Interviewer: The target is a winged helix-turn-helix transcriptional regulator from Hyphomicrobiales, possibly just one domain of it.

Target: MSECCPTCGQKLPDDGALQIDYEAGIVVFGGRFASFPKQEFEILAALLESSPRVLSKDQLLARAYPASADEEPEIKIVDVYVCKIRKKLAGIPLNIQTEWGRGYRVILGDLPDA

Starting minibinder: NSFYLRYEFEKYARLTRRLFARVIANMKRNGRSPAAIREAESYAETFREELAGMTPEDADILKRIYRFFRRRYRNQ

The two are predicted to dock like this:
């Protein structure tokens, strides 16, 4: 369809190969899927919406715990969520990169090694 | 109440396992393509891996998985 040169680094896989169901909080790719608790998925969704830009830990925390929440956890919880998300994305071509001193971003990439 | 979490967890784990088993059996009976059958078998395998890492606190996740794949395989 509108698929162009495959050498573009941020191009999503061909139509239908990678699917994200934002209501269910499920990512599907080629016979694999990953499911996410609410806060994990809010973080992943924020990264996807902003890809390939880096989001700070403060930005990610605010997405997972909106201002209406009575208490907000310490910012380090974002690292825990990213760790859990990375493990679940094994075999799915979404790579969460740590940008030291800045935060995280997600890019489309080759399949991560298990 | 941990009884309700365990009940919900066991319920949706069972429903999801049965869903994949029925879908795969129906696909084989109806002569669906090997690729479609392999895909369903891969989802079932992924589900077993996901379930092994879950506790009753994850019952809501199981419910969402069940609803997603029930809809995906509605015609099977």
């Amino acid at each position: 369809m509108s698929e162009c040169c495959p050498t573009c680094g941020q191009k999503l896989p061909d139509d239908g190969a990678l699917q994200i169901d934002y209501e269910a909080g499920i990512v599907v790719f080629g016979g694999r899927f990953a499911s996410f608790p609410k806060q994990e998925f809010e973080i992943l969704a924020a990264l996807l919406e902003s890809s390939p830009r880096v989001l700070s830990k403060d930005q990610l925390l605010a997405r997972a715990y909106p201002a209406s929440a009575d208490e907000e956890p310490e910012i380090k919880i974002v690292d825990v969520y990213v760790c859990k998300i990375r493990k679940k994305l094994a075999g799915i071509p979404l790579n969460i990169q740590t940008e030291w001193g800045r935060g995280y971003r997600v890019i489309l990439g080759d399949l991560p090694d298990a | 109440n941990s009884f309700y979490l365990r009940y919900e967890f066991e319920k949706y784990a069972r429903l999801t396992r049965r869903l994949f088993a029925r879908v795969i059996a129906n696909m084989k009976r109806n002569g669906r393509s090997p690729a479609a059958i392999r895909e369903a078998e891969s989802y079932a395998e992924t589900f077993r891996e996901e379930l092994a890492g879950m506790t009753p606190e994850d019952a809501d996740i199981l419910k969402r998985i069940y609803r997603f794949f029930r809809r995906r395989y509605r015609n099977q």

How does the binder sit?

Designer: Its second and third helices cover a site made mostly of strands and loops. Binder Thr46, Phe47, Glu50, Ile65 and Phe69 surround target Phe33, while binder Ser42 and Tyr43 meet target Gly31. All structures and binding effects here are computed predictions, not measurements.

Interviewer: Taking the best design so far as the template, would the binder replacement Phe69→Ser be expected to raise or lower binding?

Designer: Lower it sharply, most likely. Phe69, on helix 3, rests against target Phe33, and the mutant has no reliable pose. A small polar serine presumably cannot replace that aromatic surface.

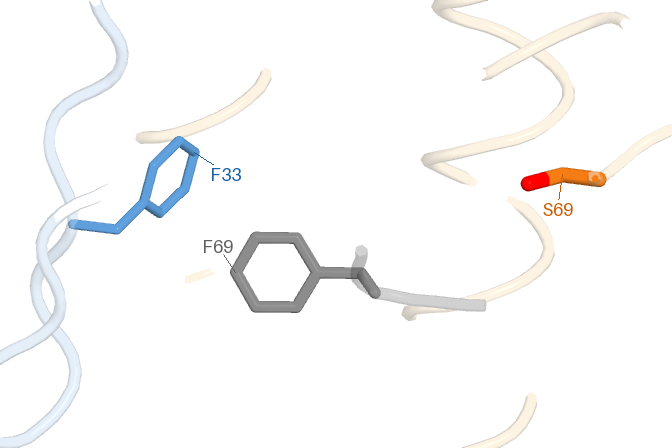
Phe69→Ser beside target Phe33, overlaid on the template's pose, with the old side chain gray, the new one orange and target residues blue. Dashes in these pictures mark polar contacts in a single prediction; some don't hold up in repeat predictions, and the text doesn't count them.

Interviewer: Is Phe69→Val predicted to leave the target bound more firmly?

Designer: No, less firmly, by prediction. Valine is hydrophobic but apparently too short to reach target Phe33. Binder Phe47 also loses Phe33 and binder Phe68 loses target Asp21, although binder Arg71 gains a salt bridge to Asp21.

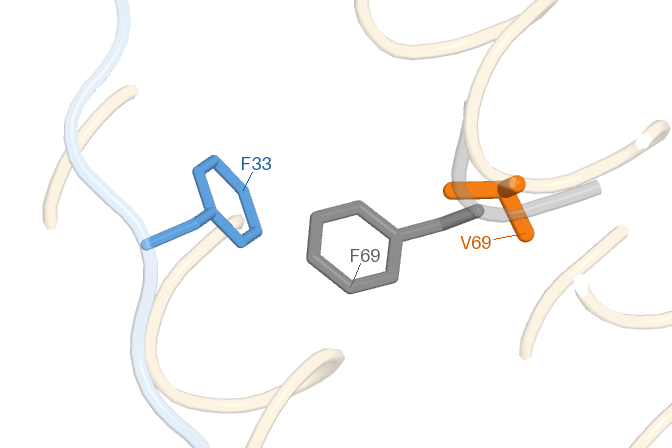
Phe69→Val beside target Phe33.

Interviewer: In the model, does the Ile65→Phe mutant hold on as well as the template?

Designer: No, it is predicted to hold far less well. Ile65, on helix 3, fits against target Phe33 and Ser35. With phenylalanine, no convincing pose emerges, perhaps because the ring crowds that space.

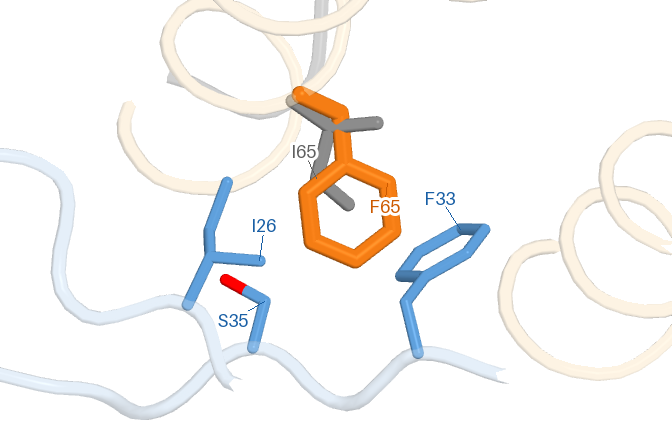
Ile65→Phe overlaid on the template's pose, with target Ile26, Phe33 and Ser35.

Interviewer: Would Phe3→Ala be expected to raise or lower binding?

Designer: Raise it, most likely, and this mutant becomes the template. Neither residue at this helix 1 position steadily touches the target, so contacts don't explain the gain.

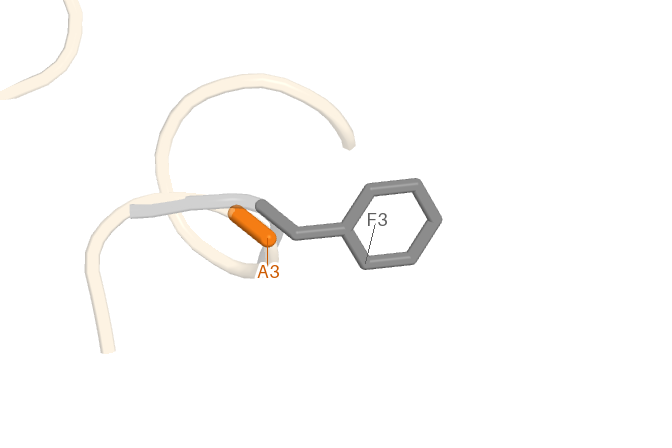
Phe3→Ala, with the old binder overlaid on the new pose and no target residue nearby.

Interviewer: Is the target predicted to be bound more firmly with Glu39→Trp?

Designer: No, far less firmly in the prediction. Glu39, on helix 2, only grazes target Gly31, yet the mutant lacks a dependable pose. Tryptophan may be too bulky beside that loop.

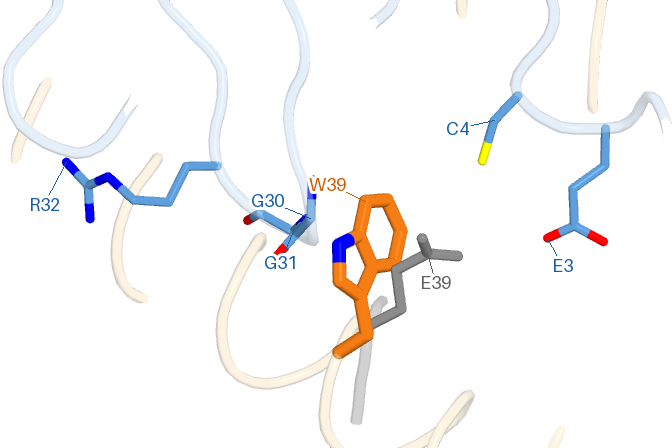
Glu39→Trp overlaid on the template's pose, near target Gly30, Gly31 and Arg32.

Interviewer: Is the Glu50→Lys mutant expected to hold on as well?

Designer: Yes, about as well, as modelled, so the template stays. This helix 2 position loses its hydrogen bond to target Ser35 but still leans on target Phe33. Both side chains have a nonpolar stem, which may matter more than their charge.

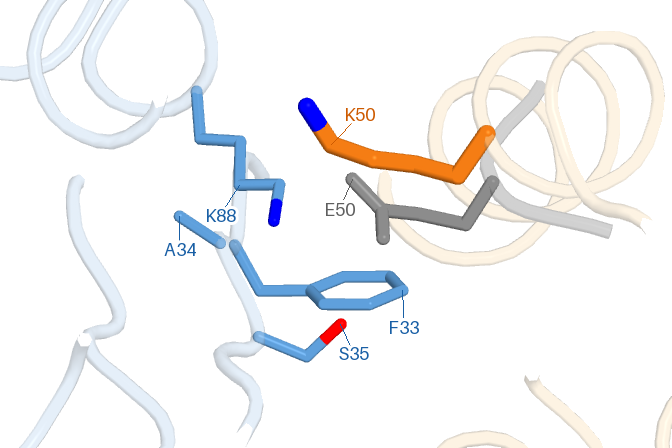
Glu50→Lys with target Phe33, Ala34, Ser35 and Lys88.

Interviewer: Which way would Ile61→Val move predicted binding?

Designer: Up, most likely, and it is carried forward. Both residues touch target Pro37 from helix 3. The smaller valine may fit more comfortably, but the unchanged contact doesn't establish why.

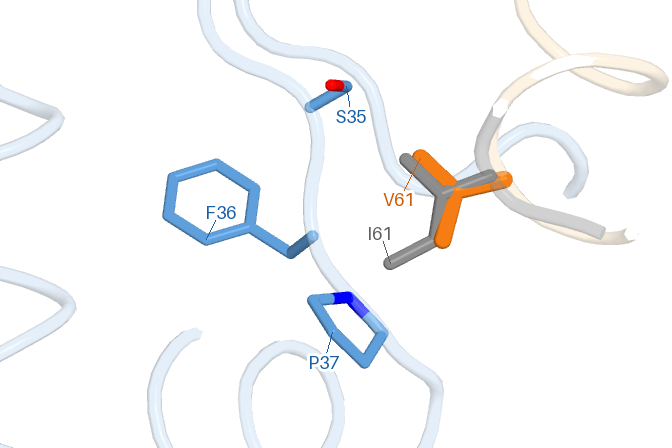
Ile61→Val with target Ser35, Phe36 and Pro37.

Interviewer: Is the Arg38→Phe + Phe69→Trp mutant computed to bind more firmly?

Designer: No, about as firmly, by prediction, and neither is kept. Position 38, on helix 2, has no lasting target contact either way. Trp69 retains target Phe33 and adds Val28, suggesting that another large aromatic can serve. Binder Thr46 gains a hydrogen bond to target Gly31's backbone and touches Arg32, but binder Ser42 loses its bond to Gly31, and binder Arg64 stops packing against target Ala24.

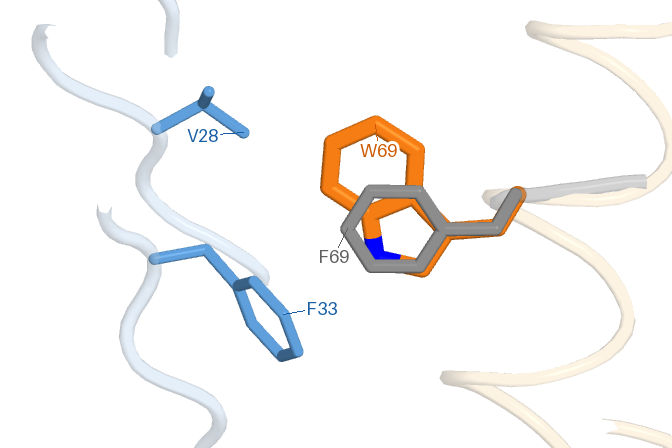
Phe69→Trp with target Val28 and Phe33.

Interviewer: Does the Phe47→Met mutant keep its hold in the model?

Designer: No, its predicted hold is much weaker, with no trustworthy pose. Phe47 meets target Phe33 from helix 2, and flexible methionine probably cannot reproduce the ring's flat surface.

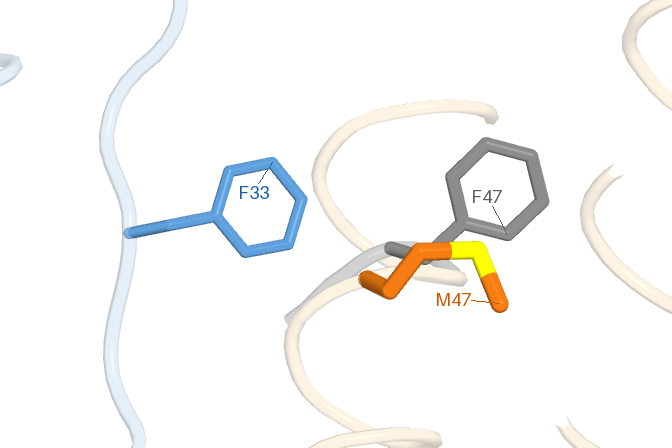
Phe47→Met overlaid on the template's pose, beside target Phe33.

Interviewer: Is Glu10→Leu predicted to raise or lower binding?

Designer: Neither; it is expected to leave binding about the same, and is not kept. Both side chains sit on helix 1 without steady target contact.

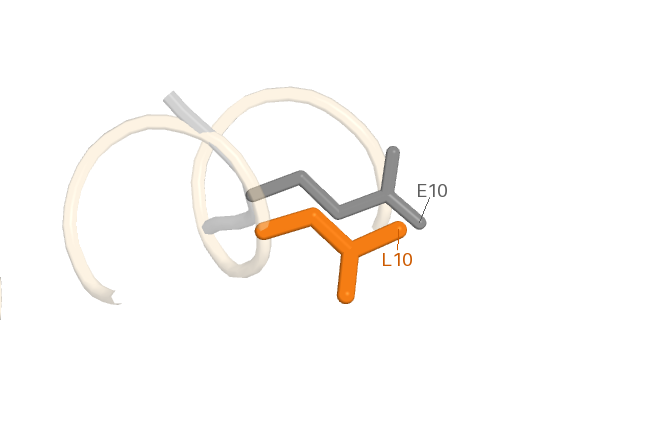
Glu10→Leu, with no target residue close enough to draw.

Interviewer: Is the target expected to be bound more firmly with Tyr43→Leu + Thr46→Asn?

Designer: Yes, more firmly in the model, making this the template. On helix 2, Tyr43 touches target Val28, Gly31 and Arg32; leucine trades Val28 for Phe33. Asn46 keeps threonine's contact with Phe33 and adds a hydrogen bond to its backbone, a job an amide suits. Binder Glu39 also settles against target Gly30. The replacements come together, so neither gets sole credit.

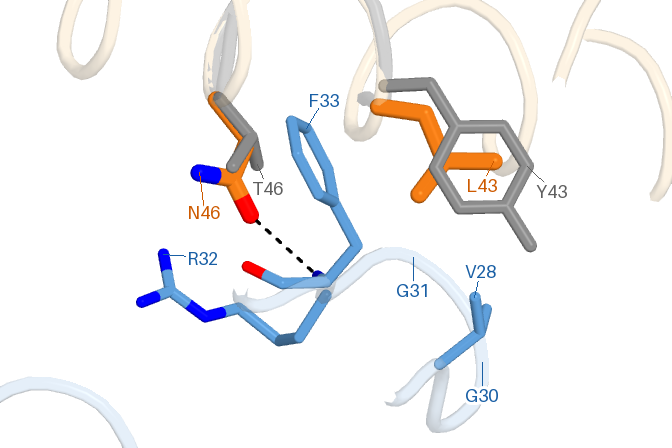
Tyr43→Leu + Thr46→Asn with target Val28, Gly30, Gly31, Arg32 and Phe33.

Interviewer: As modelled, does the Glu39→Lys + Phe69→Gln mutant hold on as well?

Designer: No, far less well, by prediction. Glu39 touches target Gly30 and Phe69 touches target Phe33, but the mutant finds no credible pose. Losing the ring fits the earlier results at 69, though the charge reversal could contribute.

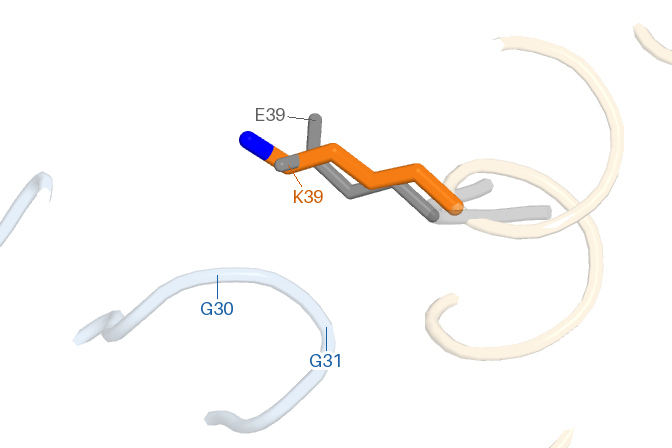
Glu39→Lys overlaid on the template's pose, beside target Gly30 and Gly31.

Interviewer: What would Arg64→Ile + Phe68→Met do to predicted binding?

Designer: Lower it greatly, most likely. Both sit on helix 3. Isoleucine still touches target Ala24, but its side chain cannot make arginine's hydrogen bonds to the backbone of Ala24 and Phe36. Methionine keeps target Ile26 and Val28 but loses phenylalanine's reach to Gln19 and Asp21. Either loss could be responsible.

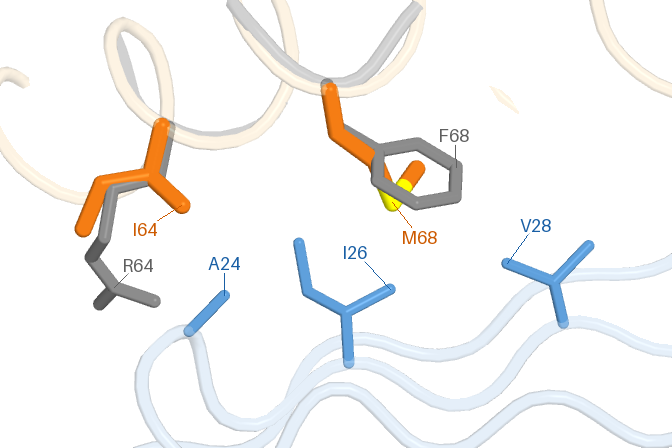
Arg64→Ile + Phe68→Met with target Ala24, Ile26 and Val28, the old binder overlaid on the new pose.

Interviewer: Is the Ser42→Gly mutant predicted to bind more firmly?

Designer: No, about as firmly, as computed, so serine stays. It nestles against target Gly31 and hydrogen-bonds to its backbone, whereas glycine only brushes it. That bond appears dispensable.

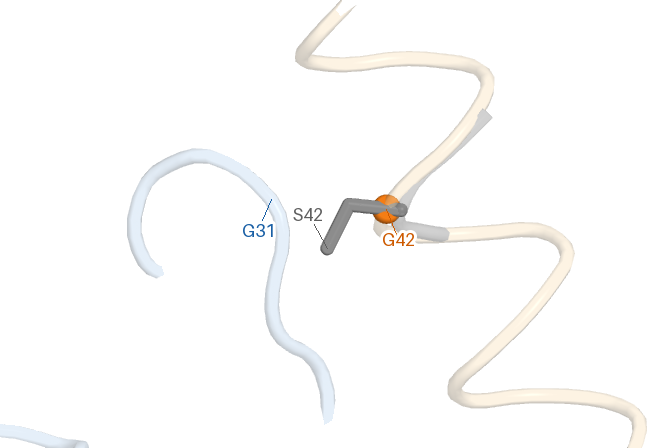
Ser42→Gly beside target Gly31.

Interviewer: Is the Tyr7→Arg mutant expected to hold on as well?

Designer: Yes, about equally in the prediction, and the template is unchanged. Neither residue consistently reaches the target from helix 1.

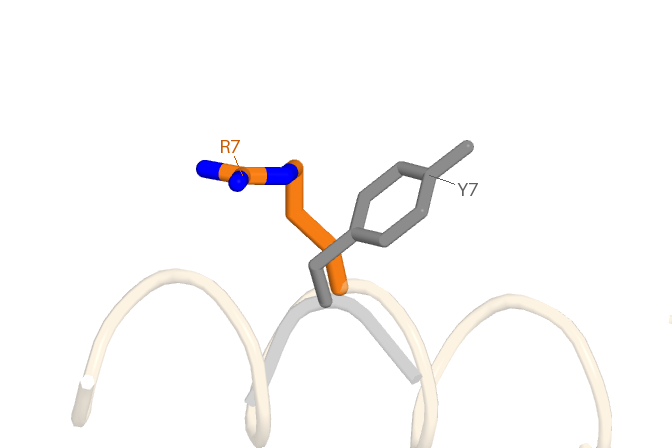
Tyr7→Arg, with no target residue close enough to draw.

Interviewer: Would Ser42→Pro + Phe69→Leu be expected to raise or lower binding?

Designer: Lower it steeply, most likely. In the template these positions meet target Gly31 and Phe33 respectively; the mutant has no reliable pose. Proline may distort helix 2, and leucine lacks the aromatic ring, but their effects cannot be separated.

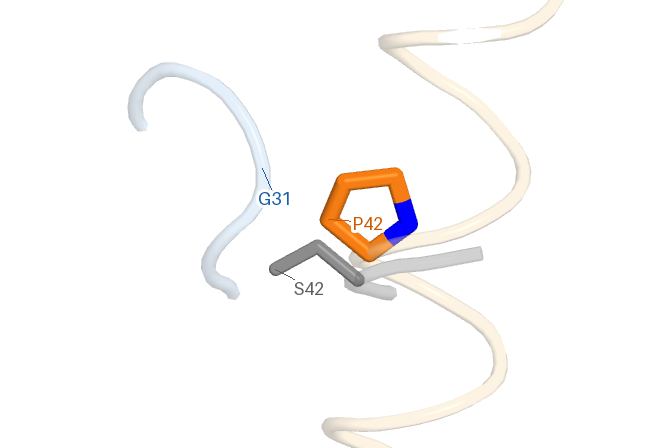
Ser42→Pro beside target Gly31.

Interviewer: In the model, does Leu43→Arg leave the target bound more firmly?

Designer: No, about as firmly, by prediction, so leucine stays. Arginine gives up target Arg32 and Phe33, still touches Gly31, and hydrogen-bonds to the backbone of Gly30 and, through its own backbone, Gly31. Binder Glu50 gains a bond to target Ser35's backbone, while binder Arg72 loses one to target Gln19. The gains and losses plausibly cancel.

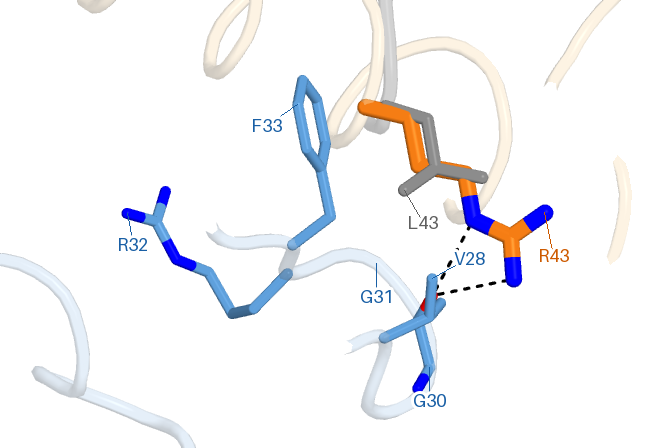
Leu43→Arg with target Val28, Gly30, Gly31, Arg32 and Phe33.

Interviewer: Which design is best overall?

Designer: The one carrying Phe3→Ala + Tyr43→Leu + Thr46→Asn + Ile61→Val. It is predicted to bind far better than the start, with a confidently modelled interface.

Final binder: NSAYLRYEFEKYARLTRRLFARVIANMKRNGRSPAAIREAESLAENFREELAGMTPEDADVLKRIYRFFRRRYRNQ

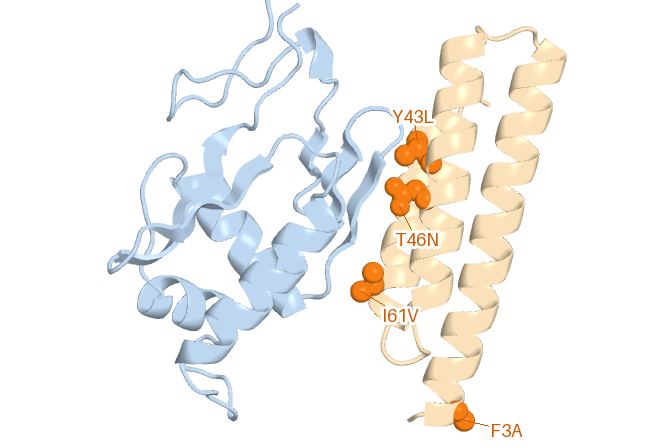
The final complex, target pale blue and binder pale orange, with side chains that differ from the start as orange spheres.

Interviewer: What does this target want from a binder?

Designer: The predictions favor a close hydrophobic fit around target Phe33: aromatic rings at binder 47 and 69, isoleucine at 65, and Leu43 paired with the backbone-bonding Asn46. They favor valine at 61 against target Pro37 and, for unclear reasons, alanine at 3.

They also support keeping binder Arg64 for its backbone hydrogen bonds and Phe68 over target Ile26 and Val28, though these are only tested together. Binder Arg71 and Arg72 add polar links to target Asp21 and Gln19 respectively, but are never varied. Binder positions 7, 10, 42, 43 and 50 tolerate some change.

The predictions argue against small or polar residues at 69, methionine at 47, and bulky rings at 39 or 65. Proline at 42 and lysine at 39 are suspect too, although each appears only alongside the loss of Phe69.